Biochemist: What are the two sequences?

Structural biologist: The target is ribonuclease VapC from a Chthoniobacterales bacterium: MSAILLDTGPLVALLDASDSSHAFVQKQLGDLKGRVVTTAAIVTEAMFLLHDLRSGPDRLVRFLEDLQTEIAEVFDSRSLQVAASLMERYRDTPMDFADATLVMLAERLNCPDILTLDERGFRTFRYGRNRRFRLVLQD

The starting minibinder, 94 residues long, is: SELEDSVAYIADRVETLLKKHGAAGSPDPLKALEALEKLGKEIEARVARTLRKQAAVDKDDDGDDDEKRKKVEREADDLRLELAIVKYRLNLLD

Folding the sequences together gives this model.
């Protein structure tokens, strides 16, 4: 089963009904084909953005469980420099740390497919041997 | 097994959603899924009618009616998300 990387944007959009992308992402969730994988940095960012919603953190946990989401370890003390180097390489886009962890995960899994609302960012970012991301959300 | 666990999860979730919305369940998983999809369409139609009524009588603000509309919209939205999750979990079985 192929993997789909999960970014913060779609996760927040699905769980906050007032988000401007809520319906756009919700319509496409049932059509996803592949196991959803993300990183602890993405979950941390989503928890921060959802903490003000009623039951936001609980709903996030429930949602990740319902999708059987894998939260992958992408770096340790030896490889943390890879994330810093990516952020410097893409300083003009820019790339935040959570984005960098997704690029590292894409390389580890050789996975091009990403669920993101940041089209400009992920059309610019490359992983592995200069490979392009495939943005799963259409239109 | 993981397959048996996933099927049981989907079956239990569909049954729970049908009961929550007062719809008849079925021991046949395919018929239960069909009933859930039909329920979703019926709720969407109810939301659409509610929104049309609000737009047509966009005058006298009855706070009770506005709160009922928001509740129906929240219920429809919650069901849309649950249906999307069920569809996704079914895709993992293929």
């Amino acid at each position: 089963m192929s993997a789909i990387l999960l970014d913060t944007g779609p996760l927040v959009a699905l769980l906050d009904a007032s988000d401007s992308s809520h319906a756009f992402v919700q319509k496409q969730l049932g059509d996803l084909k592949g196991r959803v994988v993300t990183t602890a940095a993405i979950v941390t960012e989503a928890m921060f953005l959802l903490h003000d919603l009623r039951s936001g953190p609980d709903r996030l946990v429930r949602f990740l469980e319902d999708l059987q989401t894998e939260i992958a370890e992408v770096f340790d003390s030896r490889s943390l420099q890879v994330a810093a180097s990516l952020m410097e390489r893409y300083r003009d886009t820019p790339m935040d740390f959570a984005d960098a962890t997704l690029v590292m995960l894409a390389e580890r899994l050789n996975c091009p497919d990403i669920l993101t609302l940041d089209e400009r960012g992920f059309r610019t970012f490359r992983y592995g041997r200069n490979r392009r991301f495939r943005l799963v959300l259409q239109d | 097994s993981e397959l048996e666990d996933s099927v049981a999860y989907i079956a239990d979730r569909v049954e729970t959603l049908l009961k929550k919305h007062g719809a008849a369940g079925s021991p046949d998983p395919l018929k239960a899924l069909e009933a859930l999809e039909k329920l979703g369409k019926e709720i969407e139609a109810r939301v659409a009618r509610t929104l049309r009524k609000q737009a047509a009588v966009d005058k006298d603000d009855d706070g009770d009616d506005d709160e009922k509309r928001k509740k129906v919209e929240r219920e429809a939205d919650d069901l849309r998300l649950e249906l999307a999750i069920v569809k996704y979990r079914l895709n993992l079985l293929d």

Biochemist: And the site?

Structural biologist: The binder's third helix lies across the target's hydrophobic Leu29, Leu32, Phe63 and Leu67, with polar His22, Gln26, Asp66 and Gln68 around them. All structures and binding changes here are computed, not observed. Each round is compared with the parent, the best design so far.

Biochemist: Does I85H with N91L make binding stronger or weaker?

Structural biologist: Far weaker, by prediction, with no reliable pose. The binder's Ile85 rests on the target's Phe63, Asp66 and Leu67, and its Asn91 hydrogen-bonds to the backbone of target Gly30 and Leu32. Histidine brings polarity to a greasy patch, and leucine's side chain cannot hydrogen-bond. Either could be responsible.

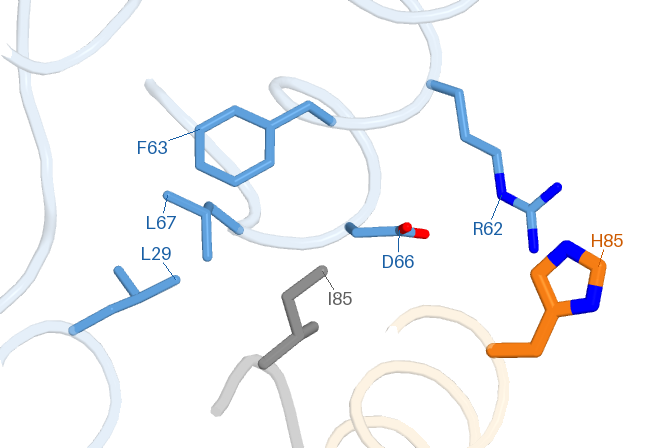
I85H on the parent's pose near target Phe63, Asp66 and Leu67, with the old side chain gray, the new one orange and target residues blue. Dashes in these pictures mark polar contacts in a single prediction; the description keeps to bonds found in a majority of the models.

Biochemist: Is Y88P with L92V harmful or helpful?

Structural biologist: Very harmful, the model suggests, and no convincing complex forms. The binder's Tyr88 covers target Leu32, Val36 and Leu67 and hydrogen-bonds to the backbone of Gly34 and Val36; its Leu92 touches target Met1. Proline may disrupt the helix, though valine also suits helices less than leucine does.

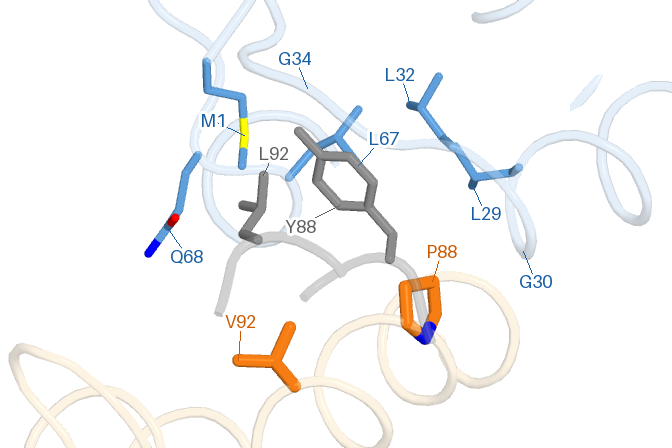
Y88P and L92V near target Met1, Leu32, Gly34 and Leu67.

Biochemist: Would I regret ordering D77G with R89K?

Structural biologist: Probably; predicted binding falls sharply, leaving the pose uncertain. The binder's Asp77 hydrogen-bonds to target His22 and Gln26, while its Arg89 bonds to the backbone of target Asp66 and touches Gln68. Glycine can loosen a helix and lysine offers fewer hydrogen bonds, but their effects can't be separated.

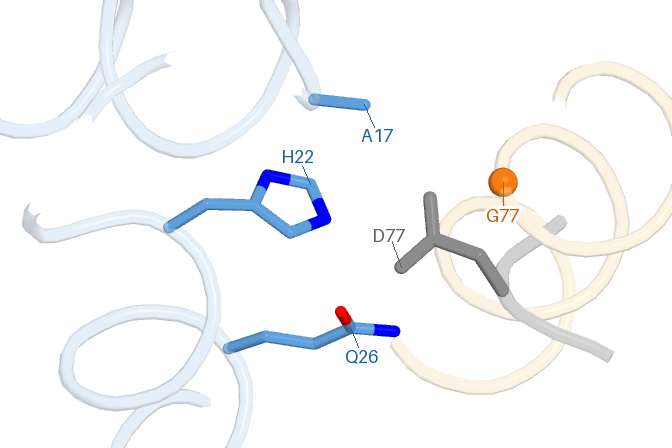
D77G near target Ala17, His22 and Gln26.

Biochemist: Is Y9F likely to hurt the interaction?

Structural biologist: No, it should help. In the binder's first helix, Tyr9 hydrogen-bonds to target Asp66; phenylalanine, lacking the hydroxyl, simply rests against it. A salt bridge also appears between binder Lys87 and target Asp31, which may contribute. Phe9 enters the parent.

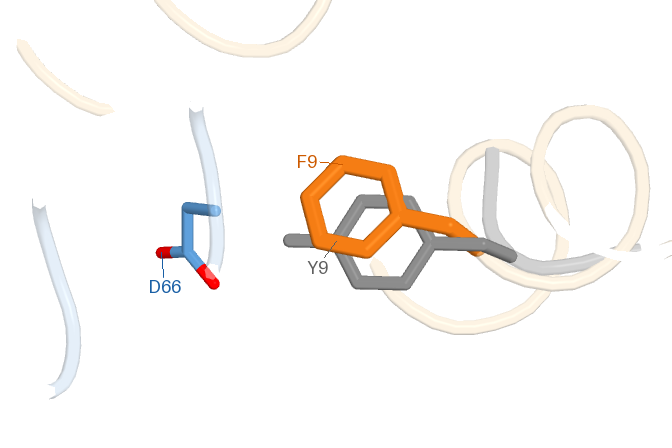
Y9F beside target Asp66.

Biochemist: Stronger or weaker with R89T?

Structural biologist: Weaker, as modelled. Threonine keeps neither of the arginine's contacts with target Asp66 and Gln68, presumably being too short. The pose shifts: binder Ser6 and Phe9 meet target Met1, while Phe9 and binder Arg13 lose target Asp66. Arg89 seems to help hold the helix in place.

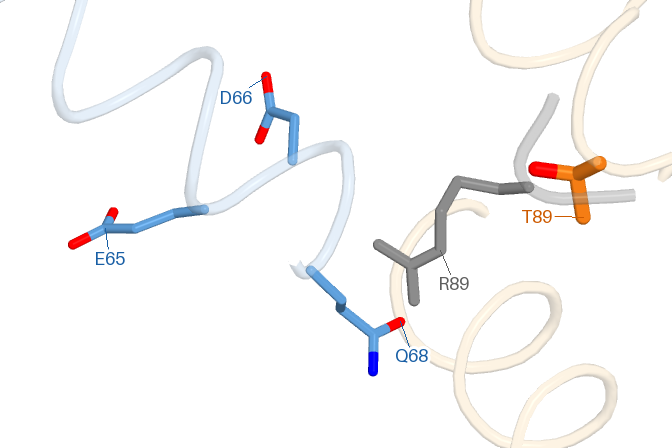
R89T near target Glu65, Asp66 and Gln68.

Biochemist: Is A32E with L39K harmful or helpful?

Structural biologist: Helpful, in the prediction. Both sit in the binder's second helix, where neither original residue steadily touches the target. Glu32 now reaches a hydrogen bond with target Gln68; Lys39 makes no lasting contact. Binder Phe9 and Arg13 lose target Asp66, but a repulsion between it and binder Glu82 also disappears. Neither change can claim sole credit, and both are carried forward.

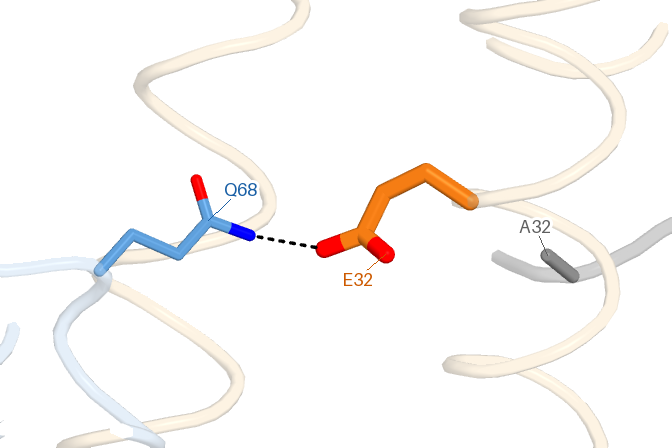
A32E beside target Gln68, with the old binder laid onto the new pose.

Biochemist: Would I regret D77S with K87Y?

Structural biologist: Probably; binding is predicted to be much worse, with no trustworthy pose. Serine is shorter than the aspartate that bonds to target His22 and Gln26, and tyrosine replaces a flexible lysine with a rigid ring against target Gly30. Either might be the problem.

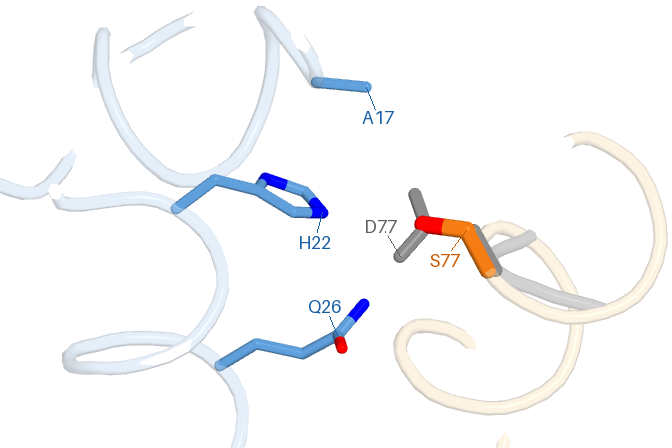
D77S on the parent's pose near target Ala17, His22 and Gln26.

Biochemist: Is Y88L likely to hurt?

Structural biologist: No, predicted binding stays about the same. Leucine gives up the tyrosine's backbone hydrogen bonds and its contact with target Val36, keeps Leu32 and Leu67, and adds Leu29. Binder Leu81 now meets target Leu14 and Phe63, and binder Asp78 forms a salt bridge with target Arg59. Gains and losses seem to cancel, so the parent stands.

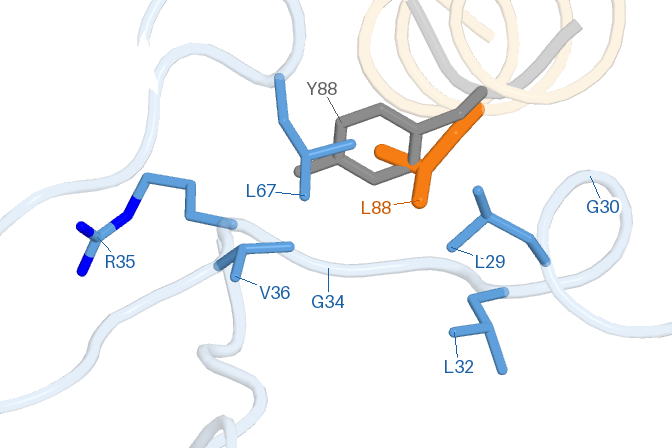
Y88L among target Leu29, Leu32, Val36 and Leu67.

Biochemist: And Y88L together with L92N: stronger or weaker?

Structural biologist: Stronger, by prediction. Leu88 packs as it does alone, with the same gains at binder Asp78 and Leu81. Asn92 keeps the old leucine's contact with target Met1 and adds a hydrogen bond to the backbone of target Gly34, a partner that Tyr88 used to serve. Since Y88L alone is neutral, L92N appears to make the difference in this setting. Both join the parent.

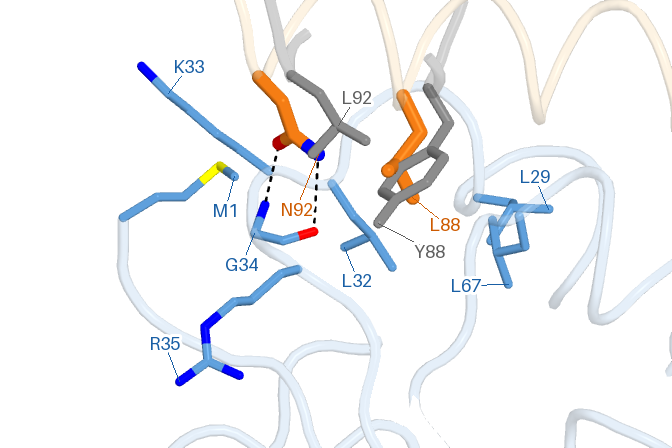
Y88L and L92N near target Met1, Leu29, Leu32, Gly34 and Leu67.

Biochemist: Is R80L with N92I harmful or helpful?

Structural biologist: Harmful, the model suggests. Leu80 only grazes target Gln26, which the arginine lies against. Ile92 still touches target Met1 and Gly34 but cannot supply the hydrogen bond, and binder Glu32 loses its bond to target Gln68. This round alone doesn't divide the blame.

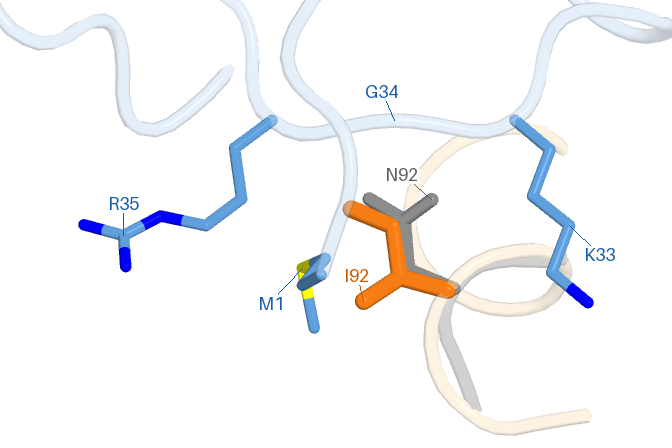
N92I near target Met1, Lys33, Gly34 and Arg35.

Biochemist: Would I regret A84R with N92E?

Structural biologist: Probably; predicted binding is far worse. Where the binder's Ala84 touches just target Leu29, arginine spreads over Gln26, Lys27, Leu29 and Gly30 and bonds to the backbone. Glu92 keeps the bond to target Gly34 but loses Met1. Binder Leu81 leaves target Leu14, and binder Asp94 loses its backbone hydrogen bond to target Lys33. The bulk at 84 may unseat the helix, though the new charge at 92 could matter too.

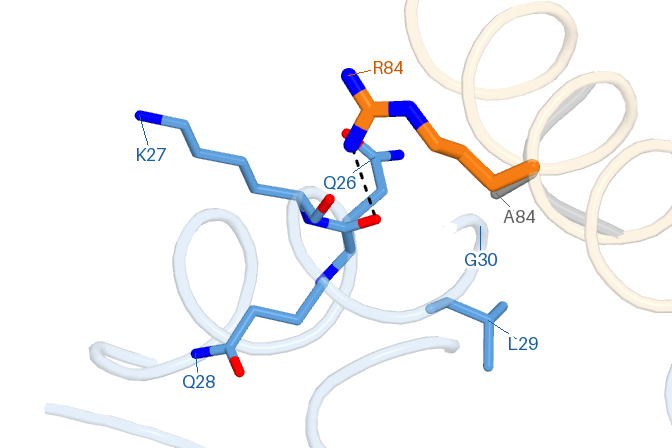
A84R near target Gln26, Lys27, Leu29 and Gly30.

Biochemist: Is L88I with N92D likely to hurt?

Structural biologist: Yes, badly, according to the prediction. Isoleucine, branched closer to the backbone, keeps target Leu32 and Leu67 but misses Leu29. Asp92 loses target Met1 and the bond to Gly34, plausibly because it lacks asparagine's hydrogen-bond donor. Both look conservative, yet each sheds contacts.

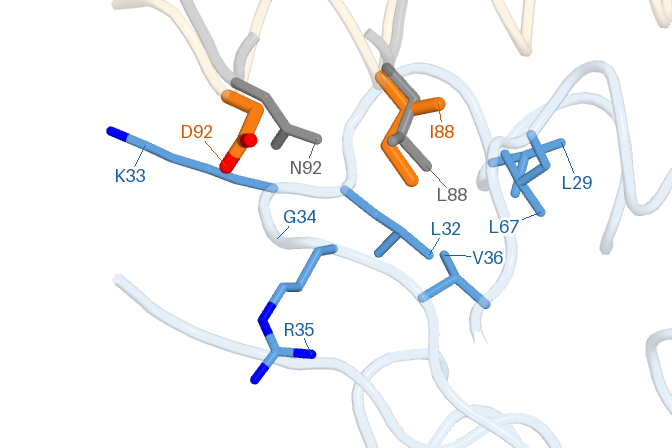
L88I and N92D near target Leu29, Leu32, Gly34 and Leu67.

Biochemist: Stronger or weaker with R80L alone?

Structural biologist: Neither; about equal as modelled. Leucine again hardly reaches target Gln26, so that contact seems dispensable. This points to N92I as the likelier culprit in the earlier pair. The parent keeps Arg80.

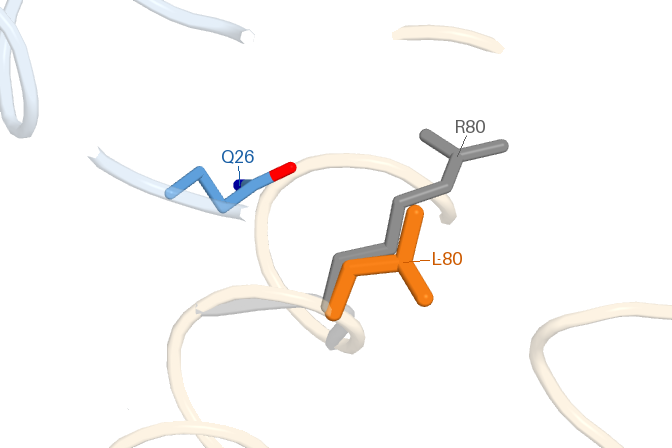
R80L beside target Gln26.

Biochemist: Is N92R harmful or helpful?

Structural biologist: Neither, by prediction. Arginine preserves the asparagine's contacts with target Met1 and Gly34, hydrogen bond included, and adds bonds to Gln68 and the backbone of Leu67. Binder Asp94 loses target Lys33, perhaps offsetting them. Asn92 stays.

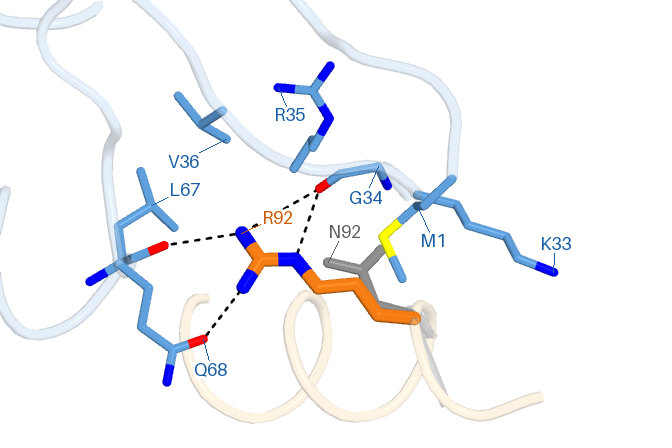
N92R near target Met1, Gly34, Leu67 and Gln68.

Biochemist: Would I regret A84K with D94L?

Structural biologist: Probably; predicted binding drops. Lys84 extends beyond target Leu29 to Gln26, Lys27 and Gly30, while Leu94, at the binder's tip, loses the backbone bond to target Lys33 and scarcely touches it. A long, positive side chain at 84 again accompanies a loss, although neither is tested alone.

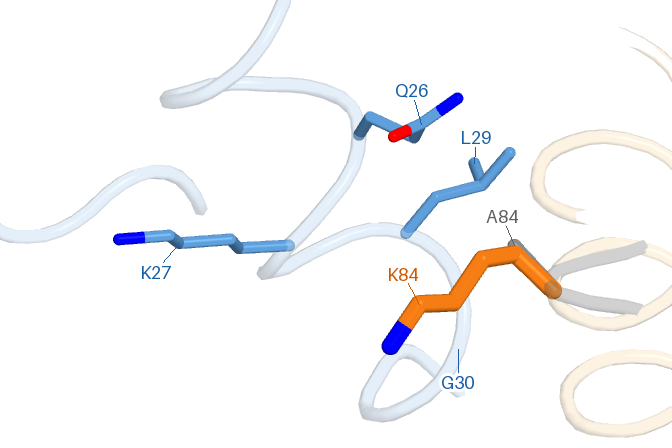
A84K near target Gln26, Lys27, Leu29 and Gly30.

Biochemist: Is E32A with N92L likely to hurt?

Structural biologist: Yes, the model expects so. These reversions remove two hydrogen bonds, from binder 32 to target Gln68 and from binder 92 to target Gly34. Leu92 lies on target Lys33 and Gly34, away from Met1, and binder Asp94 loses its bond to Lys33. The missing polar links plausibly share the cost.

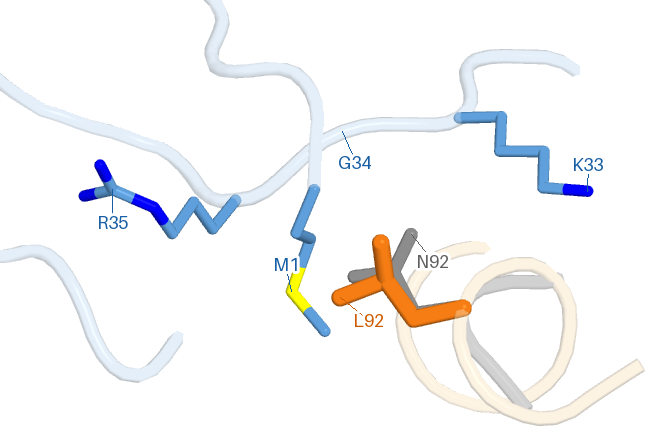
N92L near target Met1, Lys33, Gly34 and Arg35.

Biochemist: Stronger or weaker with N92W?

Structural biologist: Weaker, as computed. Tryptophan keeps target Met1 and the Gly34 hydrogen bond, and also reaches Arg35 and Gln68. Binder Asp94 loses target Lys33, but that also happens with the neutral N92R, so the contacts don't explain the drop. The rigid ring may fit this edge poorly.

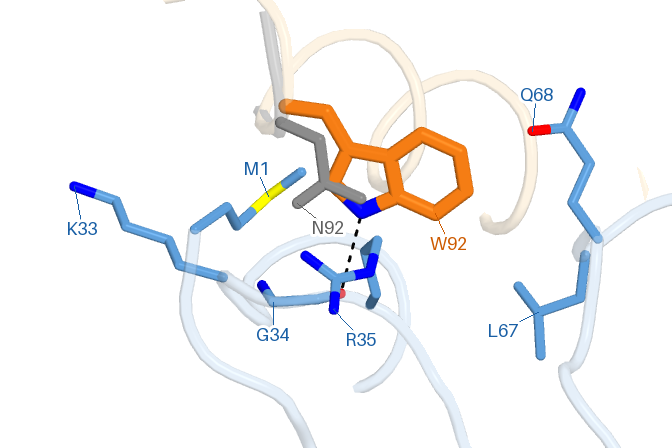
N92W near target Met1, Gly34, Arg35 and Gln68.

Biochemist: Is D77T harmful or helpful?

Structural biologist: Neither, the prediction suggests. Threonine gives up the hydrogen bonds to target His22 and Gln26, merely brushing Ala17 and His22, and binder Arg80 leaves Gln26. Those bonds seem dispensable in this parent, so their loss may not explain the earlier results with glycine and serine. Asp77 stays.

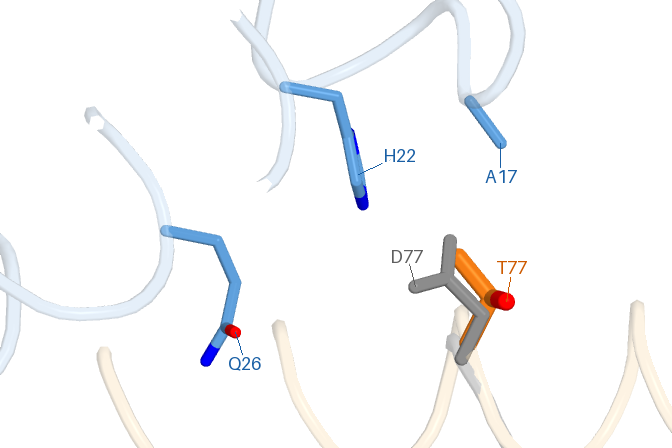
D77T near target Ala17, His22 and Gln26.

Biochemist: Which design is best overall?

Structural biologist: The one carrying Y9F, A32E, L39K, Y88L and L92N. It is predicted to bind far better than the start, with a confidently modelled interface: SELEDSVAFIADRVETLLKKHGAAGSPDPLKELEALEKKGKEIEARVARTLRKQAAVDKDDDGDDDEKRKKVEREADDLRLELAIVKLRLNNLD

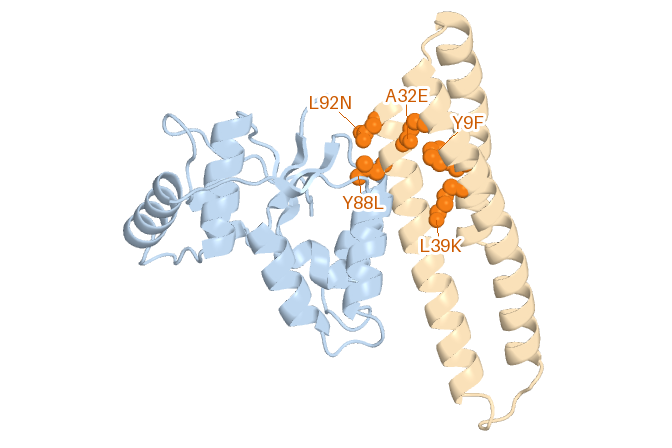
The final complex, with the target pale blue, the binder pale orange and the side chains that differ from the start as orange spheres.

Biochemist: So what does this target want from a binder?

Structural biologist: The predictions favor an unbroken helix with a hydrophobic middle: binder Leu81, Ala84, Ile85 and Leu88 against target Leu14, Leu29, Leu32, Phe63 and Leu67. Around it they favor polar side chains that reach the target's backbone: Arg89 to Asp66, Asn91 to Gly30 and Leu32, and Asn92 to Gly34, where arginine does about as well. Binder Glu32 and Asp78 add links to target Gln68 and Arg59, and phenylalanine is preferred to tyrosine at binder 9. Positions 77 and 80 tolerate threonine and leucine, respectively.

The clearest things to avoid are a short threonine at 89 and a bulky tryptophan at 92. On the weaker evidence of paired changes, the predictions also disfavor acidic or aliphatic residues at 92, long positive ones at 84, histidine at 85, and proline or isoleucine at 88. Extra contacts alone don't ensure better predicted binding.